User: The target is a putative 3-methyladenine DNA glycosylase.

Target sequence: MSSLTPEFFQSDPVDCARDLIGCHLGWGDCSGRIVETEAYHAIGDEACHTFMRPSTRQFVDEHKAGDAYVYLNYGVHWLFNIVVKGPEGDGFVLLRALEPVQGIKAMRQRRGNFPDKLLMAGPGRLTQAMGIGGEHHGRSFLECGLGQLEAGSASAVVSGPRIGISKATELNWRFGDSGSNCLSRKFPSVS

Starting minibinder: MDEGEVKSHILQIIFNLEQEFGDLDVLVKSGADSGEFIEQTVRFITRLSILLLEFTKELAAMQ

Predicted structure:
Amino acid sequence: MSSLTPEFFQSDPVDCARDLIGCHLGWGDCSGRIVETEAYHAIGDEACHTFMRPSTRQFVDEHKAGDAYVYLNYGVHWLFNIVVKGPEGDGFVLLRALEPVQGIKAMRQRRGNFPDKLLMAGPGRLTQAMGIGGEHHGRSFLECGLGQLEAGSASAVVSGPRIGISKATELNWRFGDSGSNCLSRKFPSVS
Amino acid sequence: MDEGEVKSHILQIIFNLEQEFGDLDVLVKSGADSGEFIEQTVRFITRLSILLLEFTKELAAMQ
């Protein structure tokens, strides 16, 4: 498997989110296969504007492709986003779910004694399991050795509307491996 | 804040609640009767309480 570099995140946010499905994230002694992502454009995306904090635009301007954007969602969940500097504009990819690969014992120590399929089946679950939090915000994690991304693929990538939005619902910017039992929420049936 | 933004916040809160209740449901149904089980249950109830409080704050700020 080849390692992904920050250059991977210089494509469009939508392409990055889709192409991450099947890739592996390493973080400390843990690793997982990415099975669910969402794309956000920083400008002109009504769903992004709904949840954008006042400092988010400045953060994106001050940071580079591949930097971590980690924030505390509703006081309870750290959400792990990756900054994208695309040719048509900047944005984010949100990691929403992973399949556990390595470090499952450590994940259970952080989350509790859950079945493997539940450990990282959600954006808050995965950050709990991997030990990702506020101290990682703004880090160039691929360059400083904090994390690693290895190229991979999935044969059944599907798309649908993003979770938790009421605007721009026609945009299918949530991506997933439909064969995974670790999704945070099933995709609408293709039927 | 417009109606669409309010609906989006509500949908996100609902998703977070589903995830927290899903975890709690698994813990209860697994039947582990130990200090860890009680500690994990208290932790999840605490997180649910925080989530509901933040939801109330969001609604109050919207009128």

Model: All structures and binding effects here are a model's predictions, and none has been measured.

User: What do the binder edits F15→L and E54→R do together?

Model: The modelled interface deteriorates sharply. In the binder's first helix, F15 rests against target P123, I163 and S184, whereas leucine reaches only I163. Binder Q19 also loses its hydrogen bonds to target A121 and R125. Position 54, in the second helix, touches target Y74 either way, so the missing ring is the likelier cause, though neither edit is tested alone. The starting sequence remains the working design.

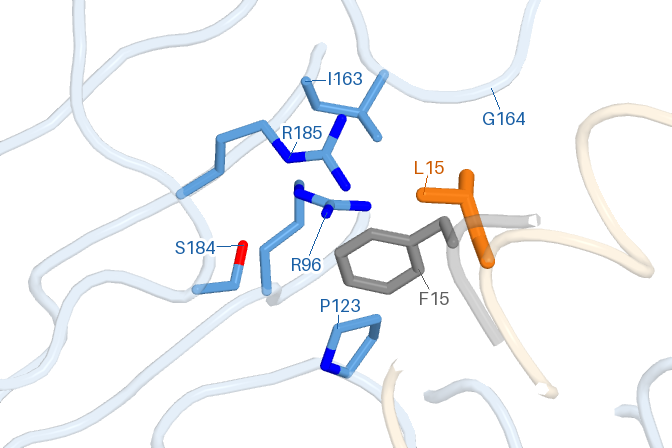
F15→L beside target P123, I163 and S184, with the old side chain gray, the new one orange and target residues blue. Dashes in these pictures mark polar contacts in a single prediction; the discussion ignores those that don't recur across predictions.

User: What about G22→E with V26→E?

Model: This pair improves the modelled interface. Both sit in the first helix. G22 hardly reaches target R125, but glutamate forms a salt bridge with it and touches target L118. E26 keeps valine's contacts with target F114 and L118 and adds P115. Elsewhere, binder E36 gains a hydrogen bond to the target's N113 backbone, while binder Q19 loses one to R125. Pairing an acid with that arginine plausibly helps, but the edits share the credit. Both enter the working design.

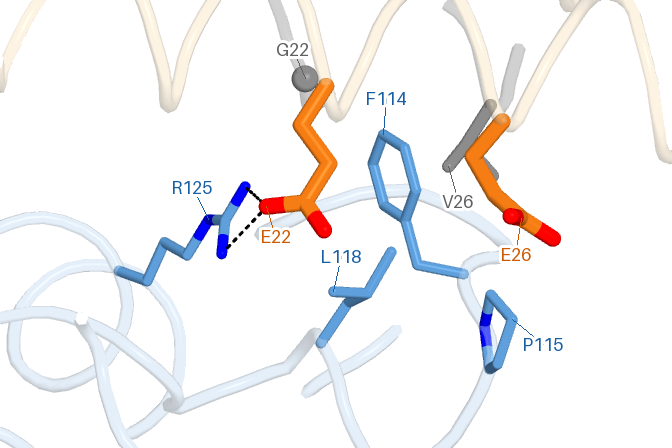
G22→E and V26→E with target F114, P115, L118 and R125.

User: How does Q40→W fare?

Model: It makes the modelled interface deteriorate. Q40, in the second helix, lies against target F114. Tryptophan meets target R111 and G112 instead, and binder E36 loses its bond to target N113. The bulky ring may fit this loop poorly, and the edit is dropped.

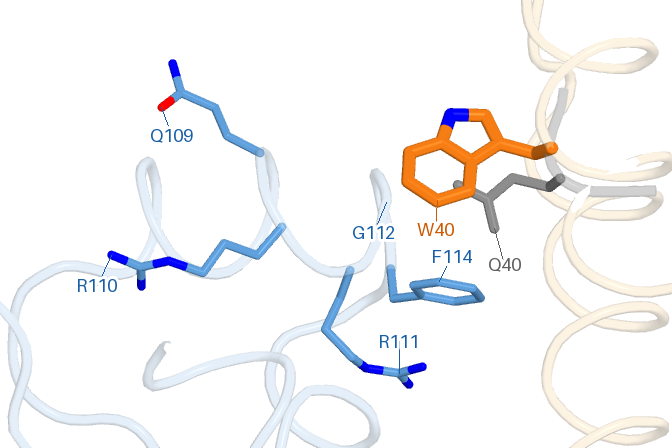
Q40→W near target R111, G112 and F114.

User: And I50→L, further along that helix?

Model: The modelled interface is about the same. Isoleucine touches target G75 and V76, while leucine touches only V76, suggesting that the G75 contact matters little. I50 stays.

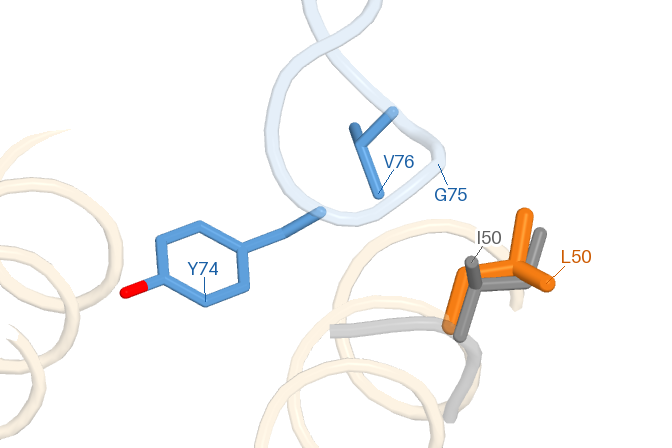
I50→L beside target Y74, G75 and V76.

User: What happens with F15→E and E18→W?

Model: The modelled interface deteriorates greatly. E15 forms salt bridges with target R96 and R185 and still touches I163, but gives up the ring's contacts with P123 and S184. A turn along the helix, E18 had a salt bridge to target R185, whereas tryptophan finds no lasting partner. The new charge pairs apparently cannot repay these losses, although either edit could be responsible. Neither is kept.

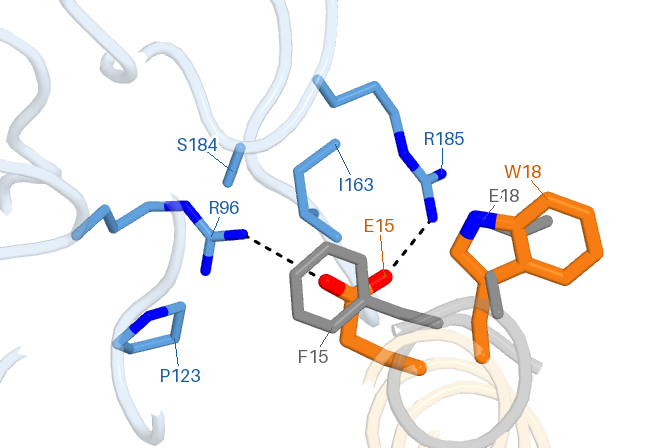
F15→E and E18→W with target R96, P123, I163, S184 and R185.

User: What does the mutant with Q19→R and E36→Q show?

Model: Its modelled interface deteriorates. R19 keeps the bond from its backbone to target R125, but loses glutamine's hydrogen bond to the target's A121 backbone and brings positive charge close to target R125 and R185. In the second helix, Q36 loses glutamate's hold on target N113. Repulsion and lost bonds may both contribute, and the working design is unchanged.

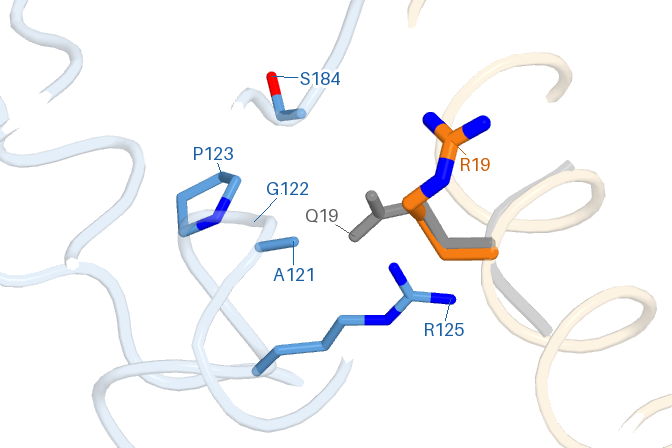
Q19→R near target A121, P123 and R125.

User: What does I50→T do?

Model: It leaves the modelled interface much as it was. Threonine, branched like isoleucine but smaller and polar, keeps the contacts with target G75 and V76. The position seems tolerant, and the edit is not adopted.

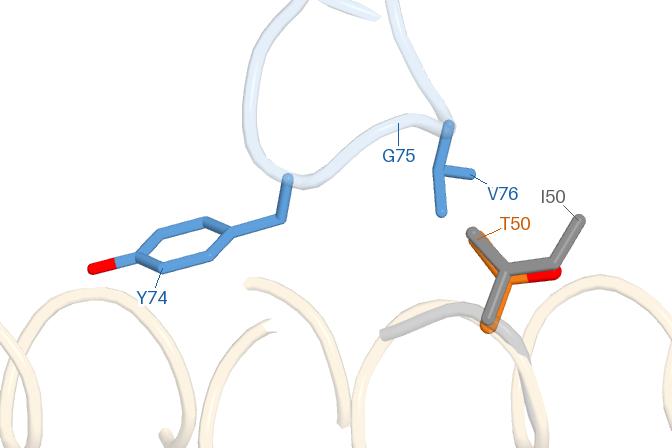
I50→T beside target Y74, G75 and V76.

User: And F44→R?

Model: With this edit, the modelled interface improves. In the working design, F44 of the second helix has no stable target contact, while arginine lies against target V76 and H77. Binder F37 also settles against target R110, R111 and G112, as binder E36 leaves target N113 and binder I50 leaves target G75 and V76. Arginine forms no salt bridge, so its long reach and the shifted fit may matter more than its charge. F44→R joins the working design.

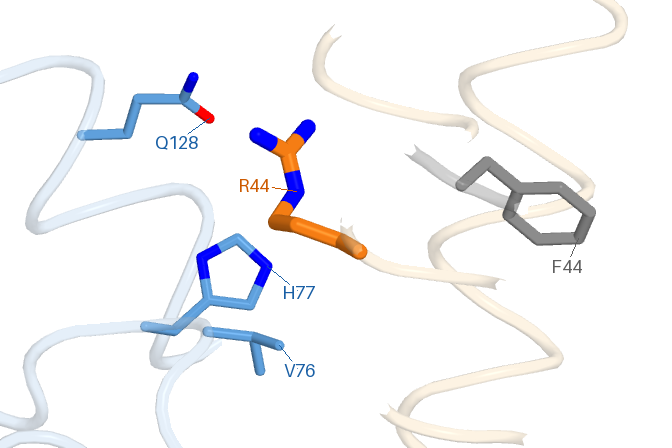
F44→R with target V76, H77 and Q128, the old binder laid onto the new pose.

User: How about Q19→E?

Model: The modelled interface holds level. Glutamate trades the hydrogen bond to the target's A121 backbone for a salt bridge with target R125, and binder F15 gains contact with target R185. Gain and loss appear to cancel, so Q19 stays.

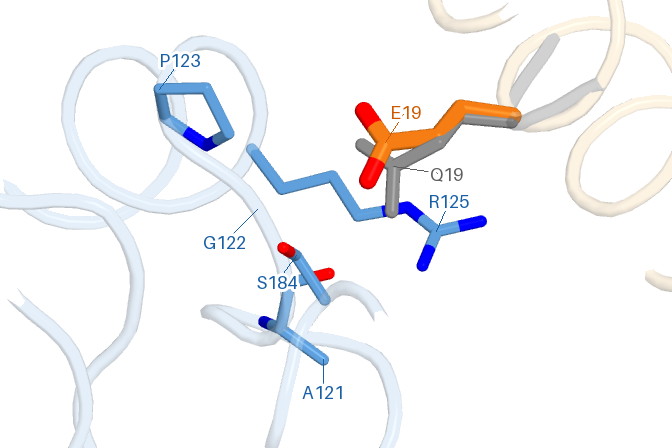
Q19→E near target A121, P123 and R125.

User: What comes of Q12→D with L51→D?

Model: There is little change in the modelled interface. Q12, in the first helix, touches target F51, Y74 and G164 and bonds to the G164 backbone. Aspartate loses F51 and that bond, but hydrogen-bonds to target N73 and Y74. In the second helix, D51 only grazes target Y74, where leucine made firm contact, and binder R47 loses its bond to the Y74 backbone. The new bonds may offset the losses. Neither edit is carried forward.

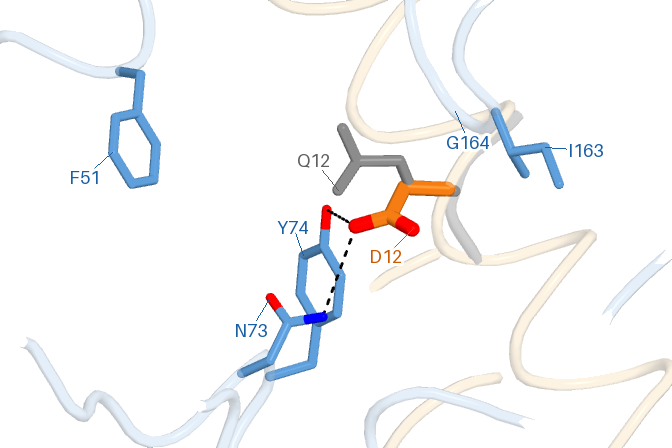
Q12→D among target F51, N73, Y74 and G164.

User: What about R47→M?

Model: The modelled interface neither improves nor deteriorates appreciably. Methionine lies along target G75 and V76 as arginine does, but lacks its hydrogen bond to the target's Y74 backbone. That bond therefore looks dispensable, though R47 is retained.

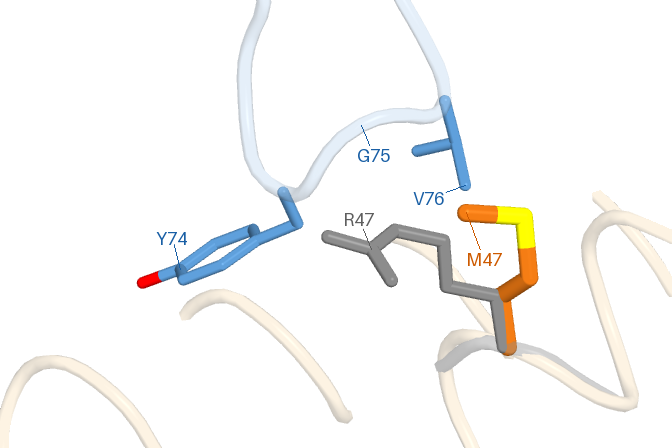
R47→M beside target Y74, G75 and V76.

User: And the mutant carrying Q12→K and E26→L?

Model: Its modelled interface is on a par with the working design's. K12 still touches target Y74 and G164, without the F51 contact or the backbone bond. L26 keeps target F114 but loses P115 and L118, while binder E22 picks up L118. The contacts don't clearly explain why these losses cost so little. Both edits are set aside.

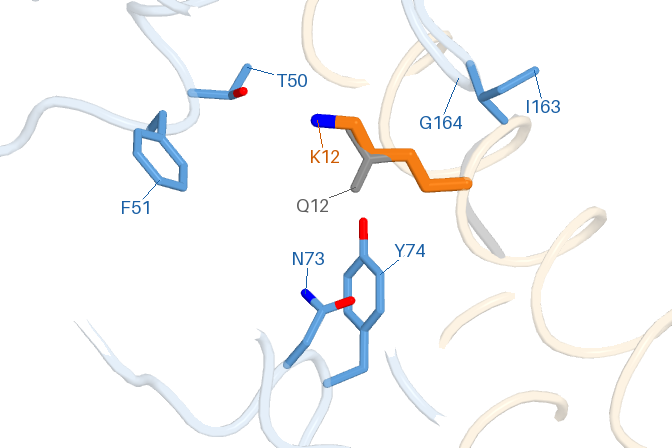
Q12→K among target F51, Y74 and G164.

User: What do K7→L and Q19→V do?

Model: Together they leave the modelled interface essentially unchanged. Early in the first helix, L7 rests against target S166, which lysine only brushes. V19 still touches target R125 but loses the hydrogen bonds to it and to A121. One edit might compensate for the other, or both might matter little. Neither is kept.

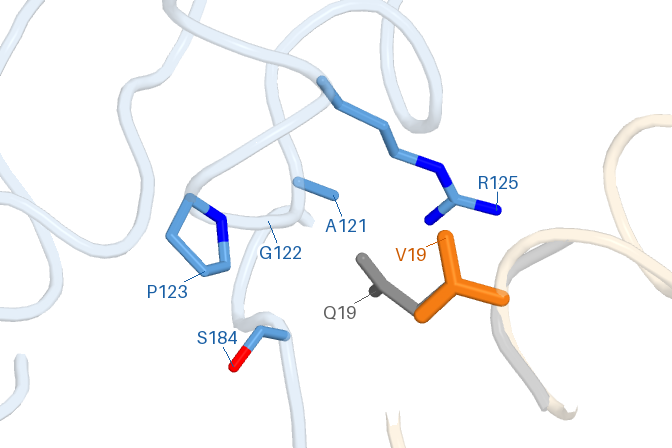
Q19→V near target A121, P123 and R125.

User: How does K7→Q fare?

Model: No real change shows in the modelled interface. Glutamine, like lysine, only skims target S166, so the charge here seems unimportant. K7 stays.

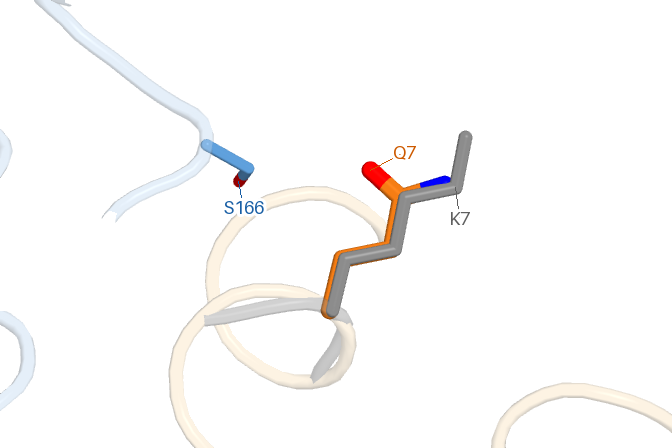
K7→Q beside target S166.

User: What about R44→L with L51→V?

Model: Here the modelled interface deteriorates severely. L44 loses arginine's contacts with target V76 and H77, binder F37 parts from target R110 and R111, and binder Q12 from target F51. V51 keeps target Y74 and adds V76, and binder N16 gains contact with target H77. Since installing R44 helped by itself, removing it is the likelier cause, though valine may contribute. Both edits are dropped.

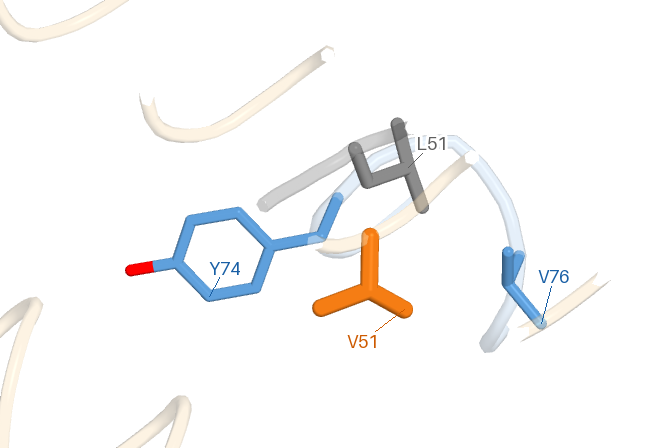
L51→V with target Y74 and V76, the old binder laid onto the new pose.

User: And R47→F?

Model: The modelled interface stays about level. The ring touches target Y74 and V76, giving up arginine's G75 contact and backbone bond, while binder L48 loses contact with Y74. As with methionine, nonpolar contact seems sufficient here. The working design keeps R47.

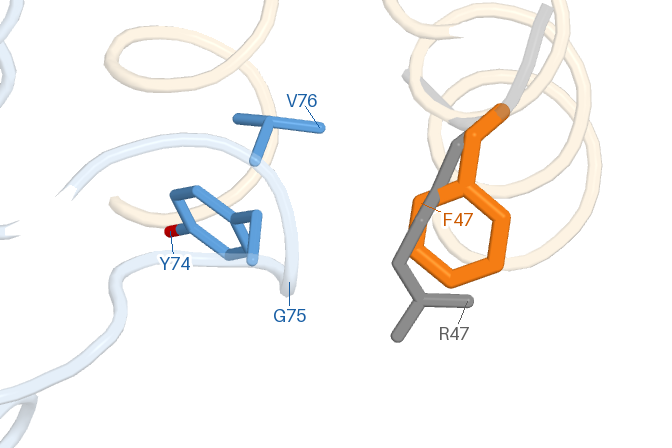
R47→F beside target Y74, G75 and V76.

User: Which design is best overall, and what does this target want from a binder?

Model: The best carries G22→E, V26→E and F44→R. Its modelled interface improves greatly on the starting one and is predicted with confidence.

Final sequence: MDEGEVKSHILQIIFNLEQEFEDLDELVKSGADSGEFIEQTVRRITRLSILLLEFTKELAAMQ

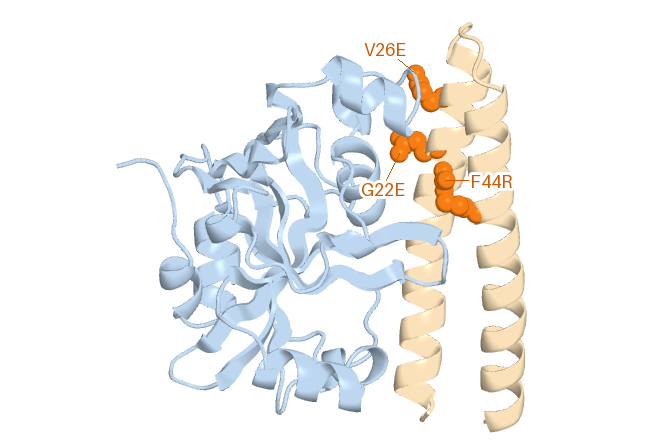
The whole final complex, with the target pale blue, the binder pale orange and side chains that differ from the start as orange spheres.

The predictions favor a first helix with an aromatic ring at position 15, against target P123, I163 and S184, followed by acids facing the target's arginines: binder E18 to R185, E22 to R125, and D23 to R111 and R125. Binder E26 and L27 cover target F114. Nearer the N-terminus, binder D2 pairs with target K167, S8 bonds to target S166, and H9 and I13 meet target Y74, though no mutant tests these positions.

On the second helix, they favor arginine at 44, reaching target V76 and H77, with binder F37 against target R110 to G112. Binder positions 7, 47 and 50 tolerate the replacements tried, as does 12 in paired edits, without gain.

The predictions argue against tryptophan at binder position 40. With less certainty, because the edits came in pairs, they also argue against replacing F15 with leucine or glutamate, removing the acid at 18, shortening R44 to leucine, or placing a positive charge at 19, close to the target's R125 and R185.